Biochemist: What is the target, and where does the binder sit?

Structural biologist: It is a proteinase inhibitor, or possibly one domain of it. The binder, a nanobody, is modelled against its N-terminal strand and neighboring loops. Every structure and binding outcome we discuss is computed rather than measured.

Biochemist: The target sequence is: MQRITDGKSSWPELVGVDAFLAKSTIEKENSDLYVVFLFQGCPETREYIFDRVRLIVDCSNVVIRTPSIG

The starting nanobody, our initial lead, is: QLQLQESGPGLVKPSETLSLTCTVSGGSSSGGEILYGWIRQPPGKGLEWIGHIEDSGKTYYNPSLENRVTISVDTSKNQFSLKLSSVTAADTAVYYCARMEINPEKNKIRRVRGQGTLVTVSS

Computed backbone of the complex, before any changes:
């Protein structure tokens, strides 16, 4: 049985939102997505992962860039 | 309707090359970018992204596998493929092909993942 997922590719409305709230929001909208946190200034790898969303967060756990699939 | 079907040997000997093909049938372009990719799930473990190829031919691979992986597309046959060289028992997994259409202007994706095919690496 193949699996079909329709959804958003990015979440501009989550900039400025608490990271845990942003993660739960994304996962509620699409439970197939793997949401990870990446602290501001950490190296970002160049791979593109179909079902990952990286949340770039500051020291106050606030999302500082538009989350997107990748 | 869009269909993805994995095909290839279910048993591969250690040190040999695992080779899988995904046949895409149905579906139509909606003007978005198309990505063709491979994912695997070892027994009792989570999904692991292997890599993908864009329509342009550009490839992206999981760094842990990138020296052993080749993904290619054959548009004349509506197929894309995975080759994973020098396999060991750690490469035993259910392998899934996937196709994602992404339309950034409409903020939409559609991802289709095949049913999966078990590949066992054993002598």
């Amino acid at each position: 049985m193949q699996r079909i997922t329709d959804g958003k590719s990015s979440w501009p409305e989550l900039v400025g939102v608490d990271a845990f709230l942003a993660k739960s929001t994304i996962e509620k909208e699409n439970s197939d997505l793997y949401v990870v946190f990446l602290f501001q200034g950490c190296p970002e790898t160049r791979e593109y992962i179909f079902d990952r969303v990286r949340l770039i967060v500051d020291c106050s756990n606030v999302v500082i860039r538009t989350p997107s699939i990748g | 309707q869009l269909q993805l079907q994995e095909s290839g040997p279910g048993l591969v000997k250690p040190s040999e090359t695992l080779s899988l093909t995904c046949t895409v049938s149905g579906g139509s372009s909606s003007g978005g970018e198309i990505l063709y990719g491979w994912i695997r799930q070892p027994p009792g473990k989570g999904l692991e992204w292997i890599g993908h190829i864009e329509d342009s031919g550009k490839t992206y691979y999981n760094p842990s596998l990138e020296n052993r992986v080749t993904i290619s597309v054959d548009t004349s046959k509506n197929q894309f493929s995975l080759k994973l060289s020098s396999v060991t028992a750690a490469d035993t997994a259910v392998y899934y092909c996937a196709r994602m259409e992404i339309n950034p202007e409409k903020n939409k994706i559609r991802r289709v993942r095949g049913q999966g095919t078990l590949v066992t690496v054993s002598s």

Numbering is sequential along each chain, without an antibody scheme. What happens with binder Leu35 to Thr?

Structural biologist: Leu35, in CDR1, rests against target Tyr48 and Phe50. The mutation is predicted to be neutral, so the lead stays. Threonine only grazes Phe50, suggesting that leucine's packing is dispensable here.

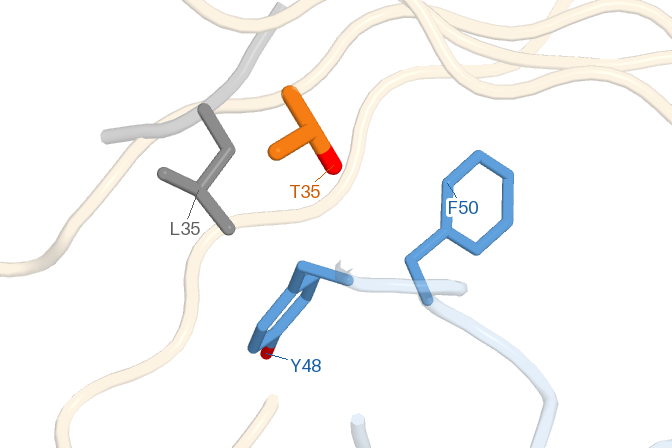
Leu35 to Thr beside target Tyr48 and Phe50, with the old side chain gray, the new one orange and target residues blue. Each close-up shows one of several predicted models, with close polar atoms joined by dashes; the text counts only contacts that most of the models share.

Biochemist: What about Ile102 to Pro with Arg110 to Ser?

Structural biologist: Both are in CDR3, where Ile102 touches target Ser9 and Arg110 forms a salt bridge with target Asp6. This mutant is expected to be a weaker binder. It has no reliable placement on the target. Proline may distort the loop, but the two effects cannot be separated.

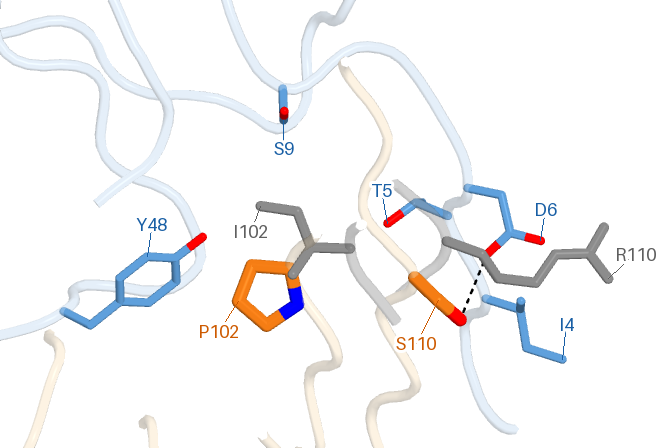
Ile102 to Pro and Arg110 to Ser near target Ile4, Asp6 and Ser9.

Biochemist: And Asn107 to Asp?

Structural biologist: Asn107, in CDR3, touches target Lys8 and hydrogen bonds with target Ser9 and Ser10, including their backbone. Predicted binding is reduced, and the pose becomes uncertain. Aspartate has a similar shape, but is charged and lacks the amide hydrogen bond donor that this target loop probably needs.

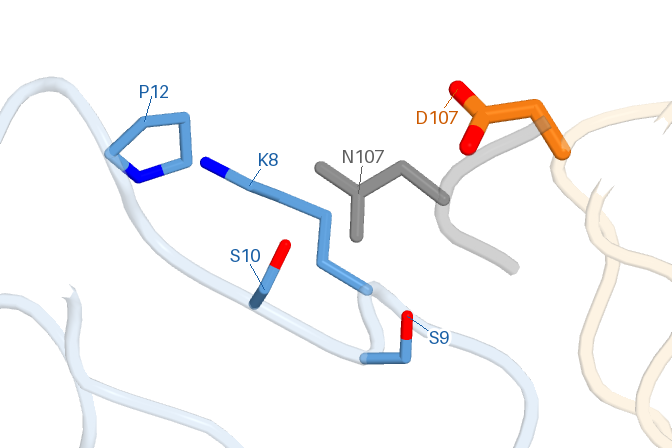
Asn107 to Asp, overlaid on the earlier pose, near target Lys8, Ser9 and Ser10.

Biochemist: How does Tyr60 to Phe with Met100 to Ala fare?

Structural biologist: Tyr60, in CDR2, brushes target Arg46 and Tyr48, while Met100, in CDR3, lies against target Phe50. The pair is computed to be favorable, and this mutant becomes the current lead. Phe60 makes no consistent contact, Ala100 still meets Phe50, and binder Ile102 shifts from target Ser9 to Tyr48. A smaller side chain may accommodate the Phe50 ring more easily, though either mutation could be responsible.

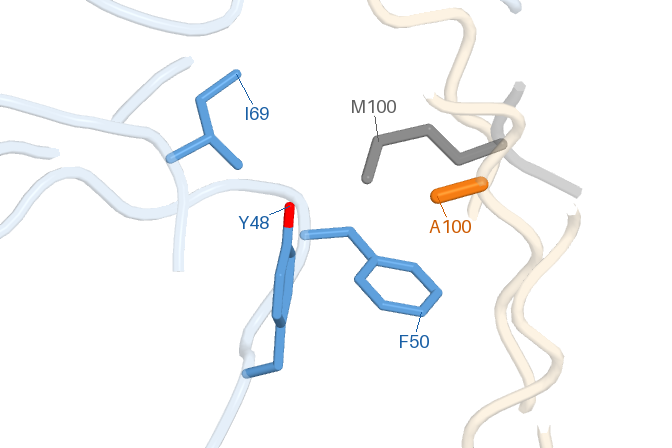
Met100 to Ala near target Tyr48, Phe50 and Ile69.

Biochemist: From that lead, what does Arg111 to Leu do?

Structural biologist: Arg111, in CDR3, pairs its backbone with target Thr5, contacts target Leu33 and Phe50, and forms salt bridges with target Asp32 and Asp51. Leucine is predicted to be strongly deleterious. No dependable pose emerges, plausibly because a hydrocarbon cannot partner those carboxylates.

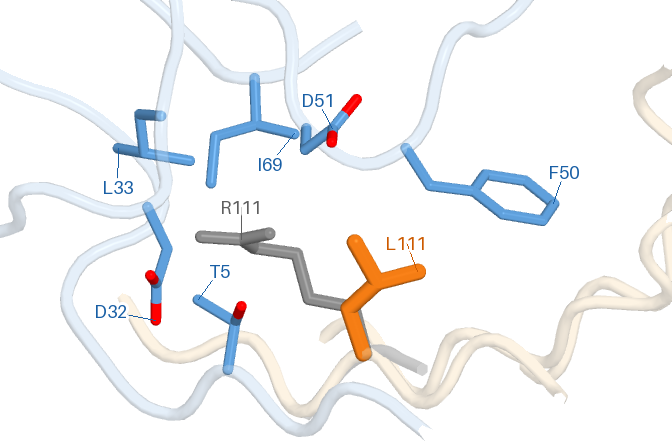
Arg111 to Leu among target Thr5, Asp32, Phe50 and Asp51.

Biochemist: What about Asn107 to Thr with Val112 to Asp?

Structural biologist: Asn107 bonds to target Ser9 and Ser10, and Val112, also in CDR3, sits against target Gln2 and Ile4. Together the mutations are expected to reduce affinity sharply, and the binder's position is unresolved. Threonine may miss the serines, or aspartate may be poorly tolerated beside a nonpolar isoleucine.

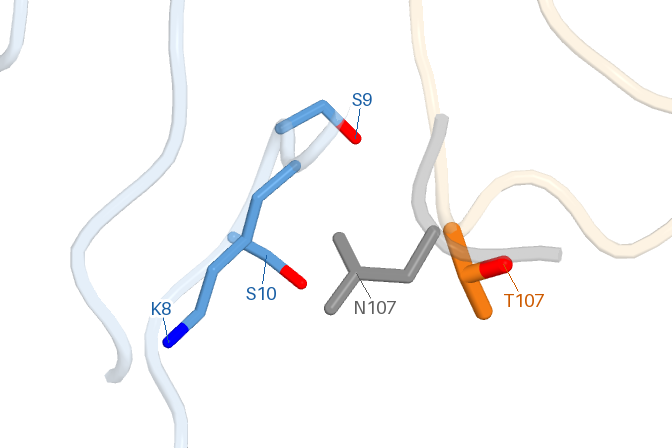
Asn107 to Thr beside target Lys8, Ser9 and Ser10.

Biochemist: And Asn107 to Asp combined with Arg110 to Tyr?

Structural biologist: Asn107 holds the same serines, while Arg110 touches target Ile4 and pairs with target Asp6. This mutant is expected to be a much weaker binder, with no trustworthy pose. Aspartate is suspect given its earlier result alone, so we learn little about tyrosine.

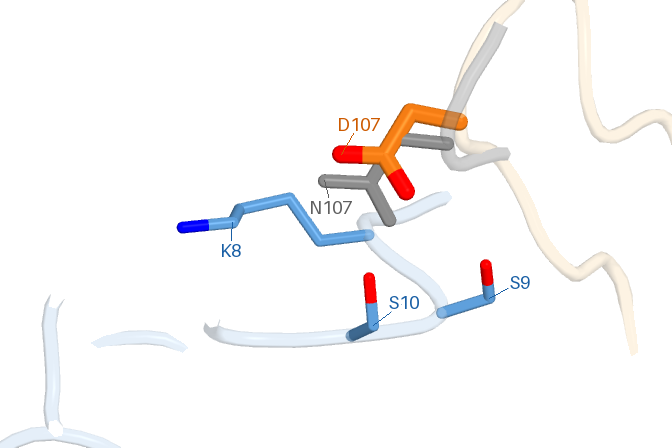
Asn107 to Asp, superimposed on the earlier pose, beside target Lys8, Ser9 and Ser10.

Biochemist: What does Phe60 to Glu do?

Structural biologist: Phe60 has no persistent partner on the target. Predicted binding is essentially unchanged, and the current lead keeps phenylalanine. Glutamate gains a salt bridge with target Arg46, but the cost of stripping water from both charges may cancel their attraction.

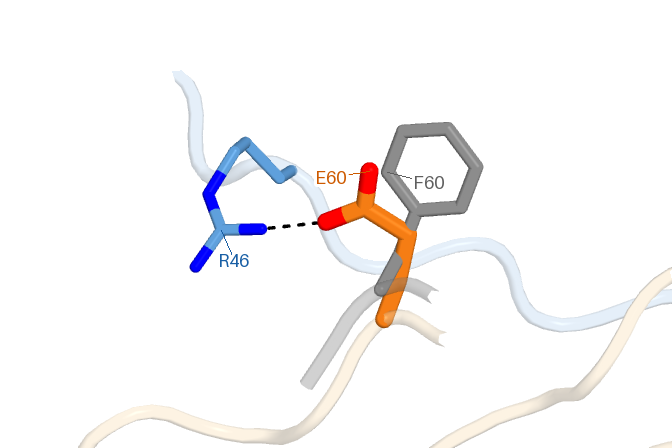
Phe60 to Glu beside target Arg46.

Biochemist: How about Lys108 to Ser with Ile109 to Gln?

Structural biologist: In CDR3, Lys108 skims target Gly7 and Ser9. Ile109 pairs its backbone with Gly7 and leans on target Ser9 and Ile69. The combination is computed to be unfavorable. Ser108 makes a backbone hydrogen bond to Ser9, and Gln109 retains Gly7 and Ile69 but loses Ser9. Binder Ala100 also loses target Phe50, and binder Arg111 loses target Asp32 and Leu33. Either mutation may be unsettling the wider loop.

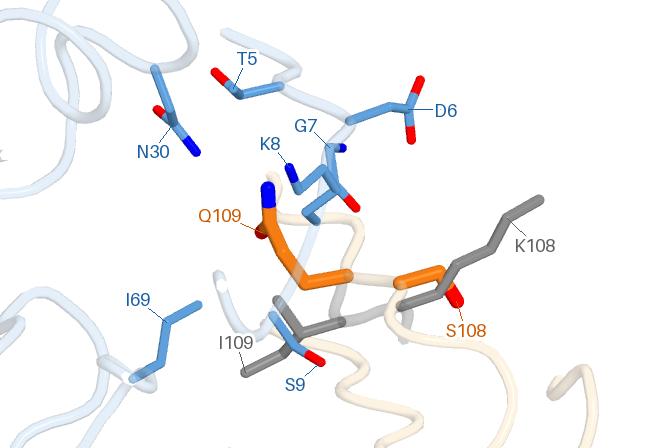
Lys108 to Ser and Ile109 to Gln near target Gly7, Ser9 and Ile69.

Biochemist: And Lys108 to Asn with Arg110 to Phe?

Structural biologist: Lys108 has only those glancing contacts, whereas Arg110 engages target Ile4 and Asp6. Predicted binding is greatly reduced. Without a credible pose, the contacts cannot explain why, and neither mutation can be singled out.

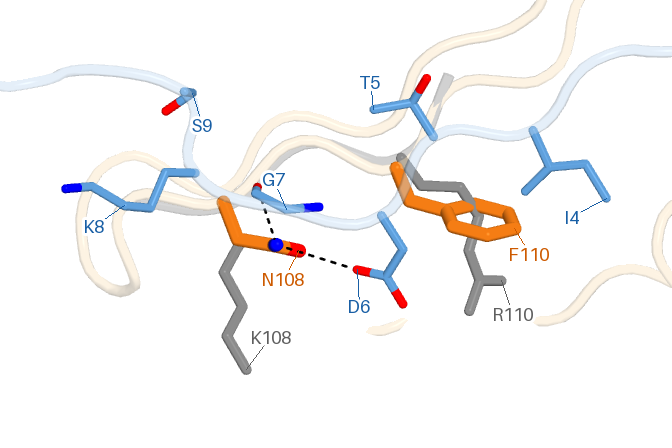
Lys108 to Asn and Arg110 to Phe near target Ile4, Asp6, Gly7 and Ser9.

Biochemist: What happens with Arg111 to Tyr?

Structural biologist: Arg111 reaches target Asp32 and Asp51 while lying against target Phe50. Tyrosine is computed to be highly unfavorable, leaving the complex poorly defined. Like leucine, it removes the positive charge, which suggests that bulk cannot substitute for the salt bridges.

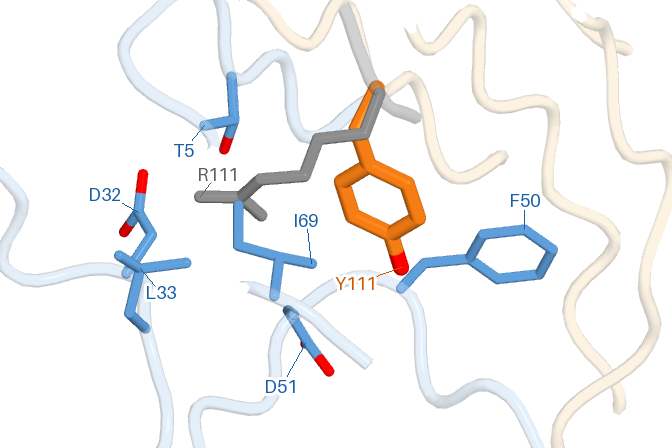
Arg111 to Tyr among target Thr5, Asp32, Phe50 and Asp51.

Biochemist: And Ile109 to Tyr?

Structural biologist: Ile109 contacts target Ser9 and Ile69, with its backbone bonded to target Gly7. The mutation is expected to enhance affinity and joins the current lead. Tyrosine preserves those contacts, reaches target Thr5, and hydrogen bonds with both the side chain and backbone of target Asp51. Its ring and hydroxyl probably suit this partly nonpolar, partly polar patch. Elsewhere, binder His52 gains a hydrogen bond to the backbone of target Tyr48, while binder Arg113 loses a salt bridge with Asp51.

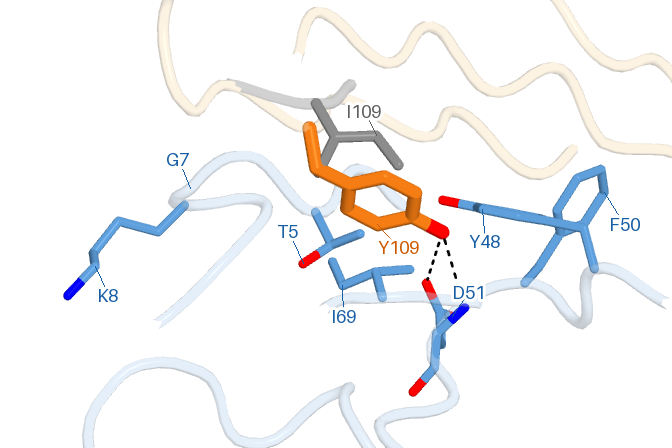
Ile109 to Tyr near target Thr5, Gly7, Asp51 and Ile69.

Biochemist: On that background, what about Phe60 to Thr?

Structural biologist: Phe60 now lightly touches target Arg46 and Glu47. Threonine is predicted to be deleterious. It nestles against Glu47, while binder Lys108 loses a salt bridge with target Asp6 and binder Tyr109 loses packing against target Asp51. The local contacts offer no clear explanation, so the effect may be indirect.

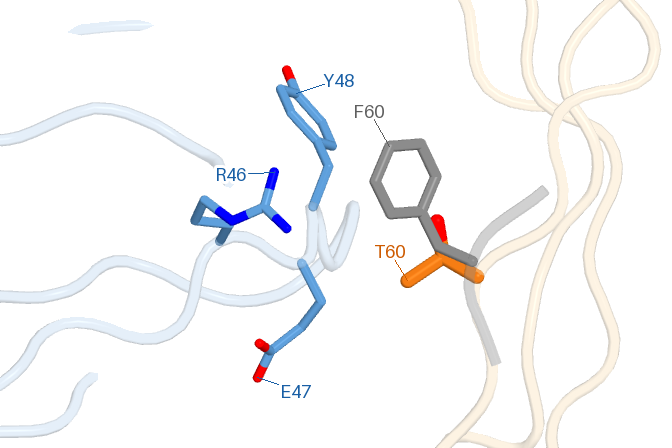
Phe60 to Thr beside target Arg46, Glu47 and Tyr48.

Biochemist: How does Arg111 to Glu fare?

Structural biologist: Arg111 bonds to the backbone of target Arg3 and Thr5, and still pairs with target Asp32 and Asp51. The mutation is expected to reduce affinity severely. Glutamate keeps the Thr5 backbone bond but puts negative charge beside Asp51, and binder Tyr109 loses its hydrogen bonds to that residue. Together with leucine and tyrosine, this points to a need for arginine's positive charge.

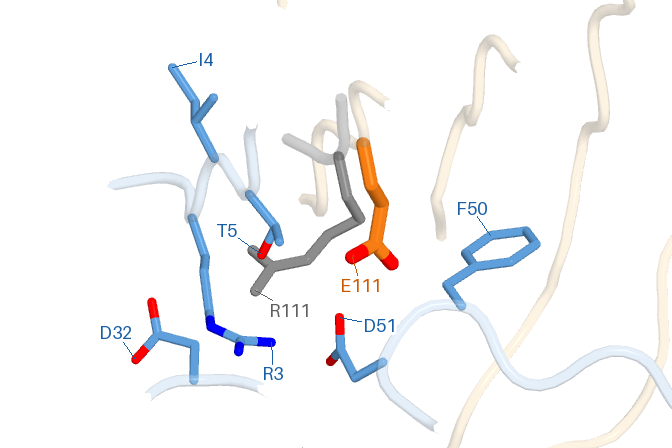
Arg111 to Glu among target Arg3, Thr5, Asp32 and Asp51.

Biochemist: What about Arg110 to Tyr alone?

Structural biologist: Arg110 lies against target Asp6 and forms a salt bridge with it. The mutation is predicted to be beneficial and is carried into the current lead. Tyrosine covers target Ile4 and Asp6, and binder Arg111 gains a hydrogen bond to target Thr5. Ring packing along the strand apparently outweighs the salt bridge. That casts further suspicion on aspartate in the earlier pairing with Asn107 to Asp, although the background differs.

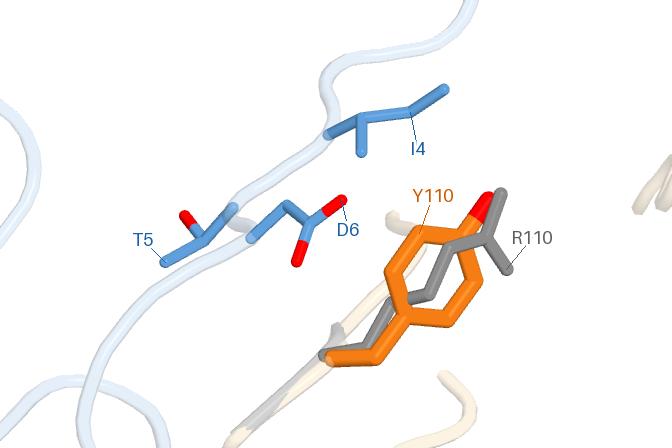
Arg110 to Tyr beside target Ile4, Thr5 and Asp6.

Biochemist: And Leu35 to Gly with Asn107 to Asp?

Structural biologist: Leu35 contacts target Tyr48 and Phe50, while Asn107 bonds to target Ser9 and Ser10. This mutant is expected to be a far weaker binder and cannot be placed reliably. Losing the amide is again a likely cause, though glycine may contribute by removing packing and loosening CDR1.

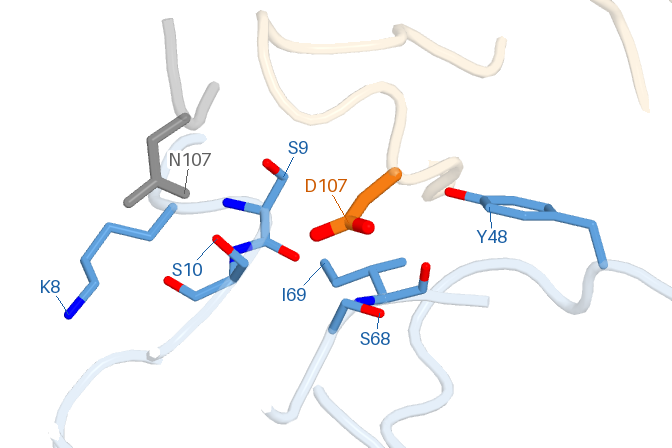
Asn107 to Asp, overlaid on the earlier pose, with target Lys8, Ser9 and Ser10.

Biochemist: Which design is best overall?

Structural biologist: The one carrying Tyr60 to Phe, Met100 to Ala, Ile109 to Tyr and Arg110 to Tyr. It is expected to be a much stronger binder than the start, and its interface is predicted with confidence. Its sequence is: QLQLQESGPGLVKPSETLSLTCTVSGGSSSGGEILYGWIRQPPGKGLEWIGHIEDSGKTFYNPSLENRVTISVDTSKNQFSLKLSSVTAADTAVYYCARAEINPEKNKYYRVRGQGTLVTVSS

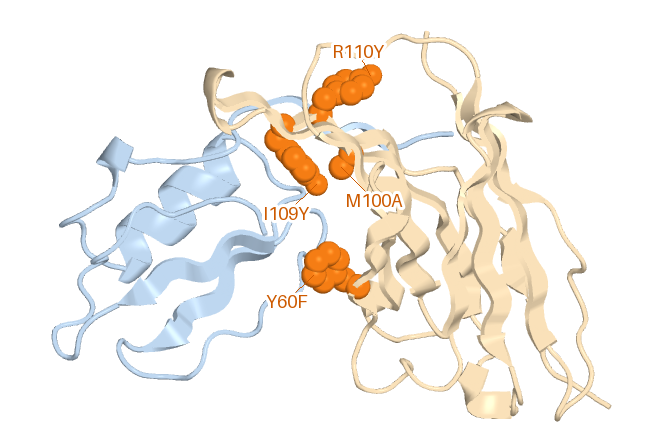
The final complex, with the target pale blue, the binder pale orange and side chains that differ from the start as orange spheres.

Biochemist: So what does this target want from a binder?

Structural biologist: The predictions favor an extended segment along the target's N-terminal strand, with binder positions 109, 111 and 113 pairing backbone to backbone with target Gly7, Thr5 and Arg3. They favor asparagine at 107 for target Ser9 and Ser10, and arginine at 111 for the acidic patch around target Asp51. Tyrosine suits 109, where it both packs and bonds to Asp51, and 110, where it covers target Ile4 and Asp6.

Target Tyr48 and Phe50 meet a largely nonpolar binder surface that includes Leu35, His52, Ala100 and Ile102. Alanine at 100 is supported only together with phenylalanine at 60, while threonine at 35 and glutamate at 60 appear tolerated. The predictions argue against aspartate at 107, threonine at 60, and uncharged or acidic replacements at 111.